The target is a cupin type-2 domain-containing protein from Actinomycetes.

Target sequence: MSVVVRPVVHGMHGARFESFVAPSRGSAELCAWRTVLESEQIGTAHRVDREEVFLVLTGGPECELDGRRHTLAAGSVVHVPAGSRVRLDNPGSAEATVWVTAPAGLTAVTDSGETITPPWAR

Starting nanobody binder, numbered sequentially along the chain: ELQLVESGGGLVQAGGSLTVSCAASGFTFENYYDHWSRQAPGKERELVATISTIGRLKYADTVKGRFTISRDNAKNTLYLQMNSLKPEDTAMYYCARVVYIHGPIEYWGQGTQVTVSG

Backbone model:
Amino acid sequence: MSVVVRPVVHGMHGARFESFVAPSRGSAELCAWRTVLESEQIGTAHRVDREEVFLVLTGGPECELDGRRHTLAAGSVVHVPAGSRVRLDNPGSAEATVWVTAPAGLTAVTDSGETITPPWAR
Amino acid sequence: ELQLVESGGGLVQAGGSLTVSCAASGFTFENYYDHWSRQAPGKERELVATISTIGRLKYADTVKGRFTISRDNAKNTLYLQMNSLKPEDTAMYYCARVVYIHGPIEYWGQGTQVTVSG
């Protein structure tokens, strides 16, 4: 039985970013995290080398996926194919919470070519 | 290489003012969240001031009204103006830049020491 009671908090965001599943915590193939998008938060557009699944838990964030914007709501699911350009934003006045599941070891590349190796996927 | 370098720390008397700066180099992200944090001896690092991706400012209650965060995008420099300094403001001050790629990717400086004598 593997019940994750204490996620790893990344950065100074406290409970606003919580990593639950990652190779550094014993997973073999998957990582999973919960993130809070603050009011009017704008993400960074990027492409990942592996697919991702987003589940909106609360709020109405927006996802830009391959040039199209999608308004989301609680229960919305987004499948992000590997290599797709994606950005998560929260343009509204209320916070949004999103759950993400993705393969371990993913890397991201920004529009400017910067390679990012997320610590929560390791 | 992405770097953040703080400067401007030093010794200042209680009631005085000091500005610390953070020069960012190598960053090409269009959207980022910047903050100043501090760590006093024997204490946990605490958030002092933030400037969001849209320019919204937030401050810790302990510094509200005395400290001002600002950012000069043309110079790629983050500032913290500290007024009415108190001995309890003594700490190592760190700048950080955060980009959101479904979670916070953080870049930290090495810190600059601010010491407030009574």
């Amino acid at each position: 039985m593997s019940v994750v009671v204490r996620p790893v908090v990344h950065g100074m965001h406290g409970a606003r970013f919580e990593s639950f599943v990652a190779p550094s915590r014993g997973s073999a193939e998957l990582c999973a995290w919960r993130t809070v998008l603050e009011s009017e938060q704008i993400g960074t557009a990027h492409r990942v080398d592996r697919e991702e699944v987003f589940l909106v838990l609360t709020g109405g964030p927006e996802c830009e996926l391959d040039g199209r914007r999608h308004t989301l709501a609680a229960g919305s699911v987004v499948h992000v194919p590997a290599g797709s350009r994606v950005r998560l934003d929260n343009p509204g006045s209320a916070e949004a919470t999103v759950w993400v599941t993705a393969p371990a070891g993913l890397t991201a590349v920004t529009d400017s070519g910067e390679t990012i190796t997320p610590p929560w996927a390791r | 290489e992405l770097q953040l370098v703080e400067s401007g720390g030093g010794l200042v008397q209680a009631g005085g003012s000091l500005t610390v700066s953070c020069a960012a180099s190598g960053f090409t992200f269009e959207n980022y969240y910047d903050h100043w944090s501090r760590q006093a001896p024997g204490k946990e690092r605490e958030l002092v001031a933030t400037i969001s991706t849209i320019g919204r400012l937030k401050y810790a209650d302990t510094v509200k009204g005395r400290f001002t965060i600002s950012r000069d995008n043309a110079k790629n420099t983050l500032y913290l103006q500290m007024n009415s300094l108190k001995p309890e403001d003594t700490a190592m001050y760190y700048c950080a830049r955060v980009v959101y790629i479904h979670g916070p990717i953080e870049y930290w400086g090495q810190g600059t020491q601010v010491t407030v004598s009574g």

All structures and changes in binding described here are computational predictions, not laboratory measurements.

## Variant 1: G103L

Problem: Is predicted binding gained or reduced with G103L, in the binder's CDR3 loop?

Solution: Reduced. G103 only grazes target F17 and W120, and with leucine there the binder cannot be placed reliably. Glycine may supply a backbone shape or a close fit that a side chain disturbs. The starting design remains the running best.

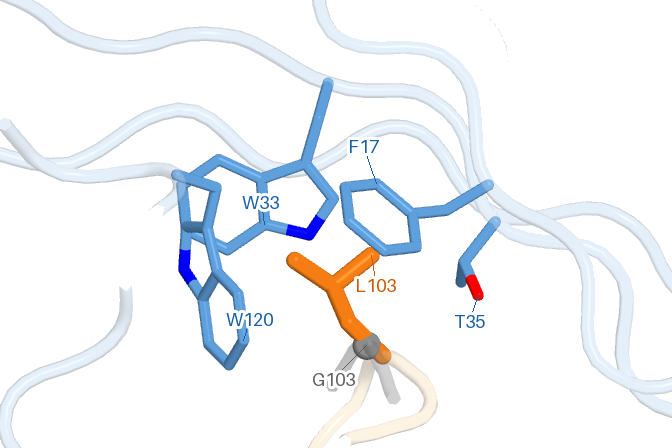
G103L beside target F17, W33, T35 and W120, with the old residue in gray, the new in orange and the target's in blue. Dashes in these pictures mark polar contacts in a single prediction; only those that persist from model to model count as bonds in the text.

## Variant 2: N31M

Problem: Would ordering N31M, in CDR1, be expected to give us a better binder than we have now?

Solution: No, a worse one. Both side chains rest against target I42, but only asparagine hydrogen-bonds to the backbone of target G43. Losing that polar anchor probably explains the drop.

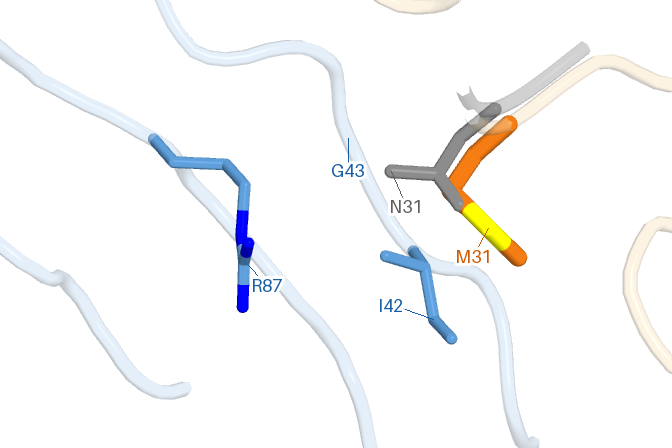
N31M with target I42, G43 and R87.

## Variant 3: R56H and V98Y

Problem: With R56H in CDR2 and V98Y in CDR3, is predicted binding better, worse or the same as for the running best?

Solution: Worse. Two marginal contacts become firmer: H56 hydrogen-bonds to target E40, while Y98 lies against target H13 and bonds to the target backbone at M12 and H13. However, binder P104 loses target H13 and W120, and binder H102 shifts its backbone hydrogen bond from target W33 to T35. The new bonds may come at the expense of CDR3's fit.

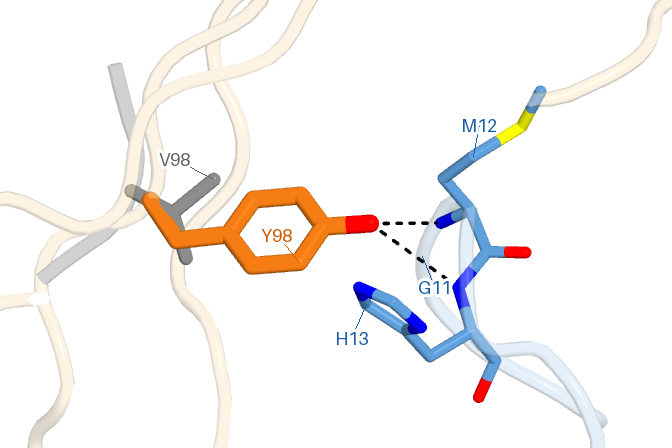
V98Y with target G11, M12 and H13.

## Variant 4: N31E and P104L

Problem: Is modelled binding gained or reduced with N31E in CDR1 and P104L in CDR3?

Solution: Greatly reduced. No reliable complex emerges. The mutations replace both the amide that bonds to target G43 and the rigid proline lying against target H13, F17 and W120, so either could be responsible.

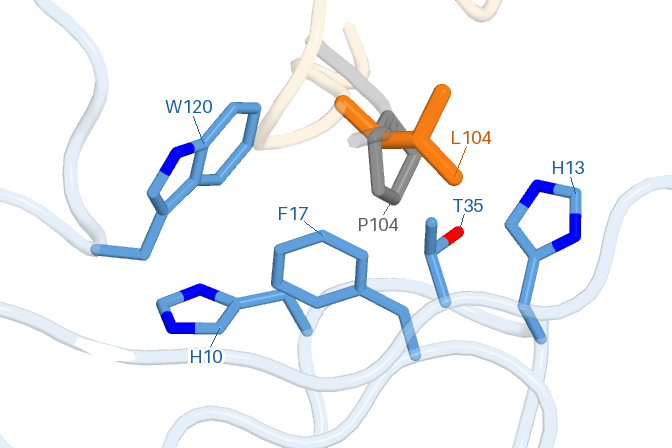
P104L, overlaid on the earlier design's pose, with target H10, H13, F17, T35 and W120.

## Variant 5: G103W

Problem: Should we expect a better binder if we order G103W, in CDR3?

Solution: No, a worse one. Tryptophan reaches target F17, W33, L106, P118 and W120, far more than glycine does. Yet binder P104 and I105 both lose target W120, and P104 trades target H13 for A15. The large ring seems to win its contacts by displacing its neighbours.

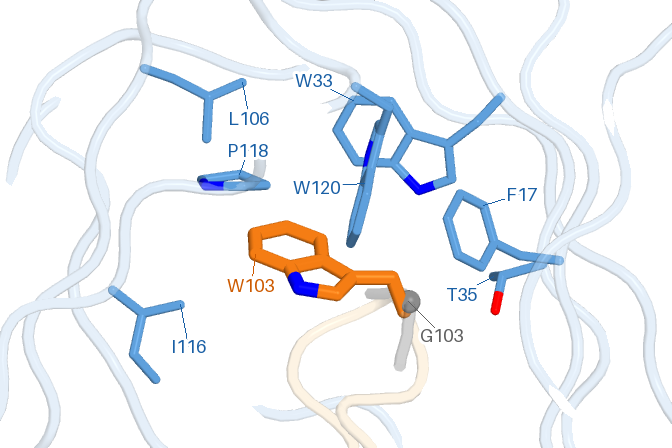
G103W among target F17, W33, L106, P118 and W120.

## Variant 6: I105M and Y107F

Problem: Is the variant with I105M and Y107F, both in CDR3, predicted to bind better, worse or the same as the running best?

Solution: Worse. M105 keeps isoleucine's contacts with target I116, P118 and W120 and adds P119. F107 loses tyrosine's faint touch on target I116, and although some contacts form elsewhere, binder P104 leaves target W120. Methionine's flexibility or the missing hydroxyl could matter, but the contacts do not settle it.

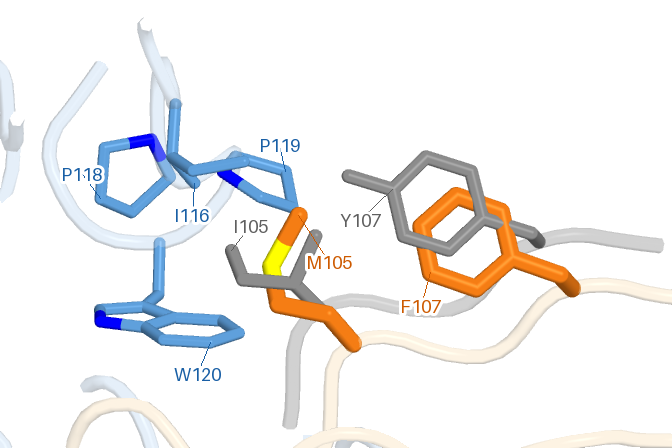
I105M and Y107F with target I116, P118, P119 and W120.

## Variant 7: F29E and G103I

Problem: Do we gain or lose predicted binding with F29E in CDR1 and G103I in CDR3?

Solution: We lose a great deal, and the binder's placement becomes uncertain. F29 lies across target T110, E114 and I116, so glutamate would put a negative charge near an acidic side chain and a hydrophobic one. Isoleucine also adds bulk at binder position 103, where leucine and tryptophan fare poorly. Both may contribute.

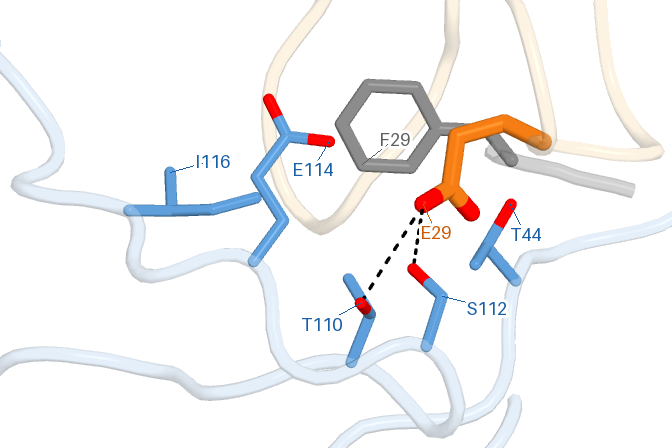
F29E with target T44, T110, S112, E114 and I116.

## Variant 8: G26R and V99I

Problem: Would ordering G26R in CDR1 with V99I in CDR3 give us a better predicted binder?

Solution: Yes, a better one. Binder position 26 makes no lasting target contact either way. V99 only brushes target T44, whereas isoleucine, one carbon larger, settles against it. That closer fit is a plausible cause, though the mutations come together and binder P104 loses target H13. Both carry forward into the new running best.

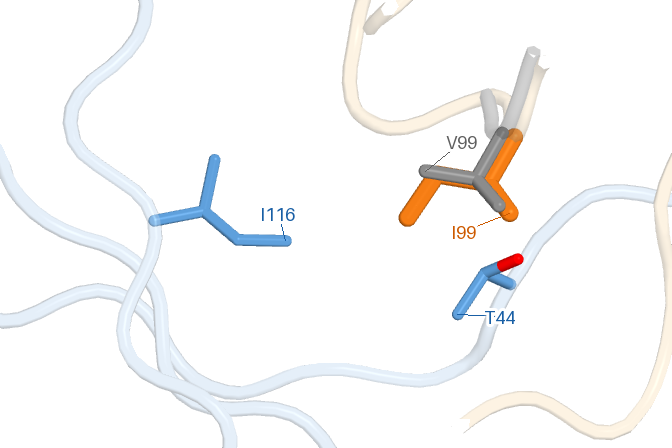
V99I with target T44 and I116.

## Variant 9: R26S

Problem: Is R26S, in CDR1, better, worse or the same as the running best for computed binding?

Solution: About the same. Neither residue holds a contact with the target, which suggests that the previous gain does not depend on arginine's charge. The running best keeps R26.

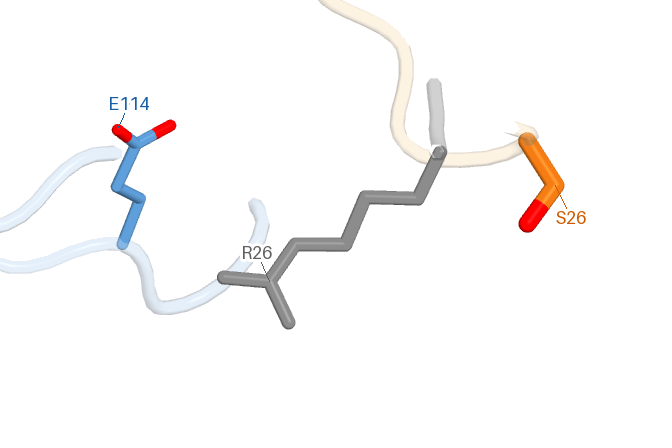
R26S with target E114.

## Variant 10: R26Q and G103D

Problem: Is predicted binding gained or reduced with R26Q in CDR1 and G103D in CDR3?

Solution: Sharply reduced, with no dependable bound structure. Since binder position 26 makes no steady contact and tolerates serine, suspicion falls on aspartate, which would bring bulk and charge beside the rings of target F17 and W120. This pair alone cannot prove that.

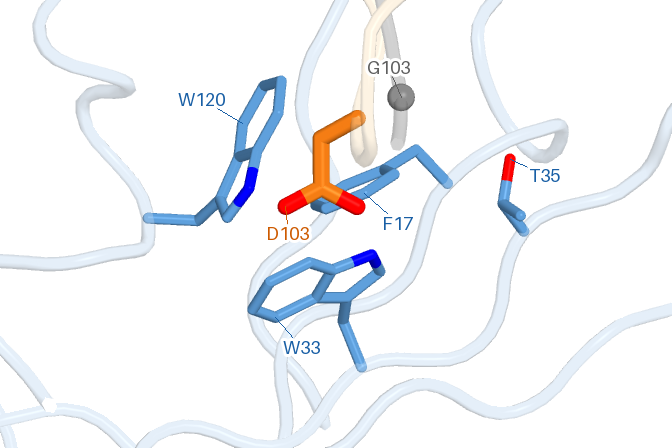
G103D, overlaid on the earlier design's pose, with target F17, W33, T35 and W120.

## Variant 11: I99H

Problem: Would ordering I99H, in CDR3, be expected to improve on our current binder?

Solution: No, it is predicted to be far worse. Isoleucine fits against target T44, while the histidine variant finds no convincing placement. A flat, polar ring is apparently a poor substitute for a branched hydrocarbon here.

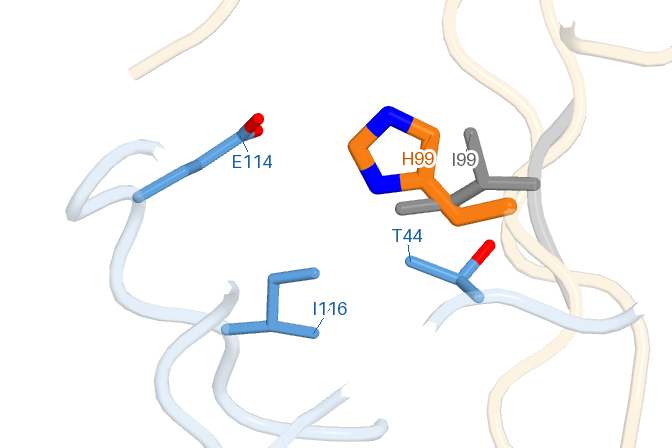
I99H with target T44, E114 and I116.

## Variant 12: Y100F

Problem: Can you tell whether Y100F, in CDR3, is predicted to bind better, worse or the same as the running best?

Solution: About the same. Either ring rests on target Q41, and the backbone-to-backbone hydrogen bond with target T44 persists. The hydroxyl therefore looks dispensable. The running best retains Y100.

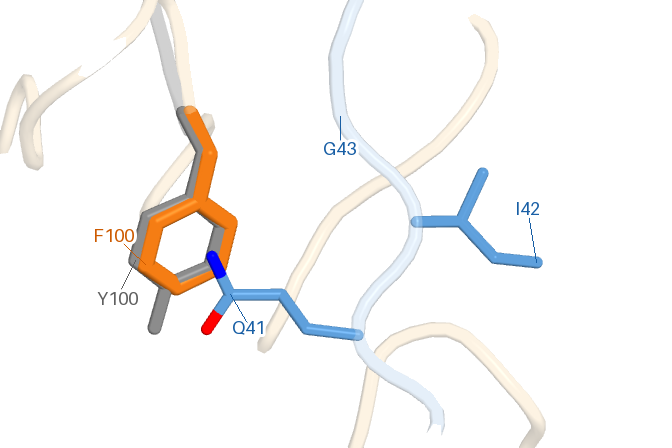
Y100F with target Q41, I42 and G43.

## Variant 13: H35F and T53D

Problem: Is computed binding gained or reduced with H35F in CDR1 and T53D in CDR2?

Solution: Reduced. F35 meets target H13, where histidine only skims M12. D53 loses threonine's hydrogen bond to the backbone of target I42, although binder Y33 picks one up. Binder N31 also loses its bond to target G43, and binder I54 leaves target E40 and I42. Aspartate may unsettle this patch around the acidic E40, but its effect is not isolated.

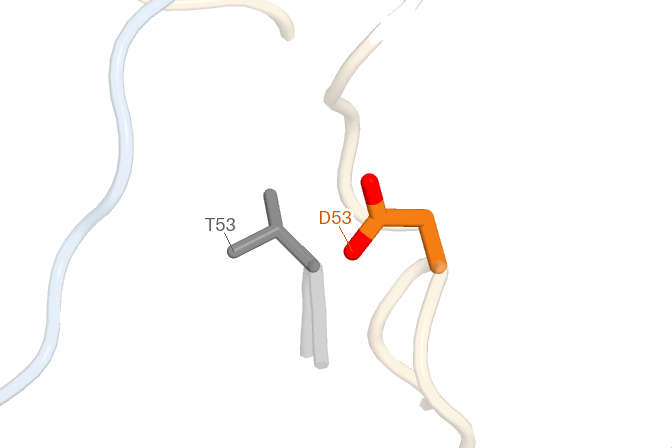
T53D, with the old binder overlaid on the new pose and no target residue near enough to draw.

## Variant 14: Y100R and P104L

Problem: If we order Y100R with P104L, both in CDR3, do we get a better predicted binder?

Solution: No, a worse one. R100 keeps the backbone bond to target T44 but leaves Q41, instead bonding to target T35 and the V36 backbone and touching L37 and G43. L104 keeps target F17 and exchanges W120 for A15 and R16. Meanwhile, binder I99, T53 and R45 lose target T44, I42 and M12, respectively. The new contacts apparently fail to repay those losses.

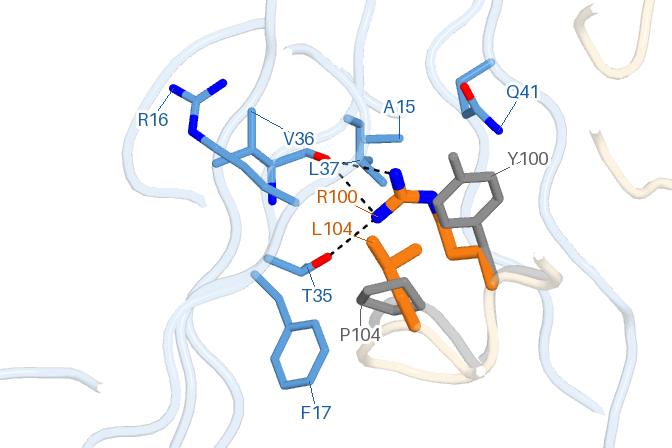
Y100R and P104L with target A15, R16, F17, T35, V36, L37 and Q41.

## Variant 15: I101L and H102S

Problem: With I101L and H102S in CDR3, is modelled binding better, worse or the same as for the running best?

Solution: Better. L101 retains isoleucine's contacts with target T44, H46 and I116. S102 gives up histidine's contacts with target H46, but keeps the backbone bond to W33, the hydrogen bond to E52 and the packing against F54, and it adds target V100. Elsewhere, binder Y33 gains target Q41 and binder T53 loses its bond to target I42.

A small hydroxyl side chain may satisfy target E52 with less crowding, or leucine's shape may fit more easily. Neither mutation earns sole credit, and both join the running best.

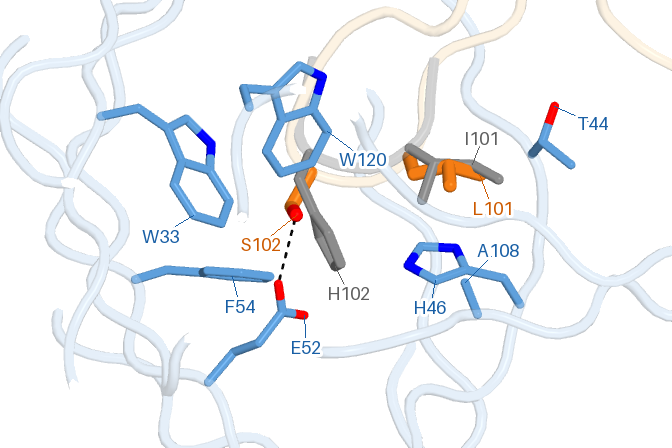
I101L and H102S with target W33, T44, H46, E52, F54 and W120.

## Variant 16: T28S and L101Y

Problem: Is predicted binding gained or reduced with T28S in CDR1 and L101Y in CDR3?

Solution: Greatly reduced, leaving no trustworthy model of the complex. T28 sits lightly by target S112 and E114, whereas L101 nestles among target T44, H46 and I116. An oversized tyrosine is the likelier cause, though serine may contribute.

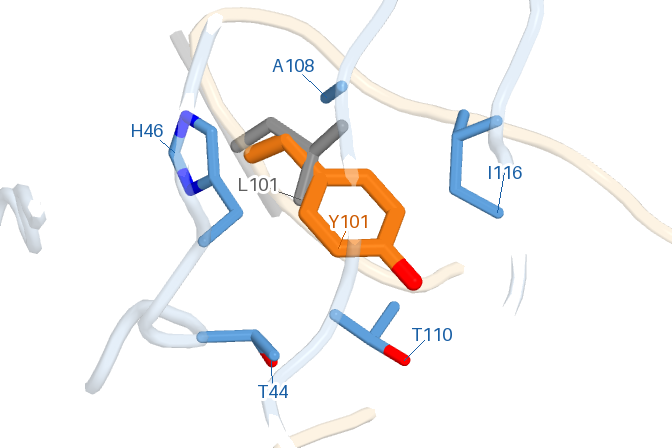
L101Y with target T44, H46, A108, T110 and I116.

## Variant 17: Y33T

Problem: Would ordering Y33T, in CDR1, be expected to give us a better binder than we have now?

Solution: Yes, a better one. Tyrosine leans on target Q41, while threonine has no persistent target contact, and binder S102 loses target F54. In return, binder T28 meets target S112, framework L47 meets target M12, and binder T53 bonds to the backbone of target E40. The smaller residue may let its surroundings seat more comfortably. T33 is kept.

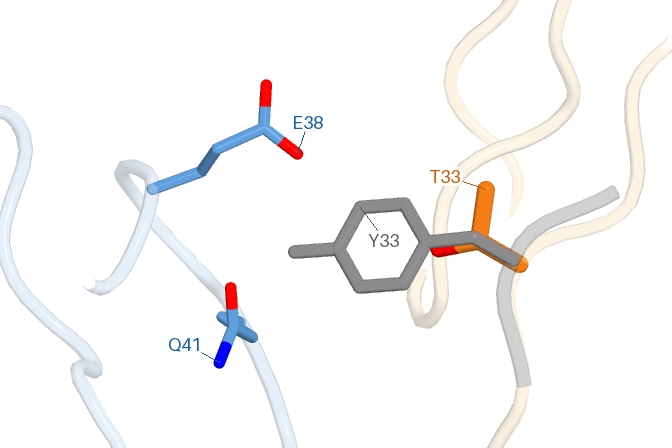
Y33T with target E38 and Q41.

## What this target wants

The overall best design carries G26R, Y33T, V99I, I101L and H102S. It has a confidently modelled interface and is predicted to bind far better than the start.

Final sequence: ELQLVESGGGLVQAGGSLTVSCAASRFTFENYTDHWSRQAPGKERELVATISTIGRLKYADTVKGRFTISRDNAKNTLYLQMNSLKPEDTAMYYCARVIYLSGPIEYWGQGTQVTVSG

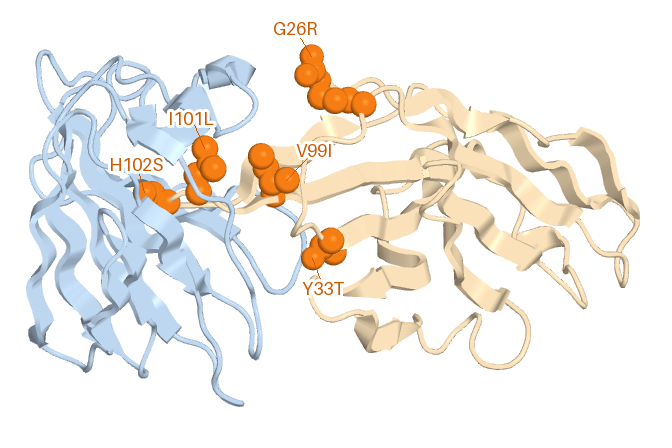
The final complex, with the target in pale blue, the binder in pale orange and side chains that differ from the start as orange spheres.

The predictions favor an interface built around CDR3. They prefer branched hydrophobic residues at binder positions 99 and 101, with isoleucine near target T44 and leucine against target T44, H46, I116 and W120. Tyrosine and phenylalanine serve about equally at binder position 100, whose backbone pairs with target T44. Together with L101, a small polar serine is favored at 102, bonding to target E52. The loop then keeps G103, P104 against target R16 and F17, and I105 against target I116, P118 and W120.

Around that loop, the favored design holds aromatic F29 on target T110, and uses neutral, polar N31 and T53 to bond to the target backbone at G43, E40 and I42. Binder I54 covers target E40 and I42, binder R56 forms a salt bridge with target E40, and framework L47 and W108 lie against target M12. Of these, only N31 is tested alone. Threonine is preferred to tyrosine at binder position 33, while 26 accepts arginine or serine.

The predictions argue against replacing binder G103, and against methionine at 31 or histidine at 99. Less directly, paired mutations warn against tyrosine at 101, leucine at 104 and acidic residues at 29, 31 or 53. Overall, they favor side chains that fit without displacing their neighbours over those that merely reach more of the target.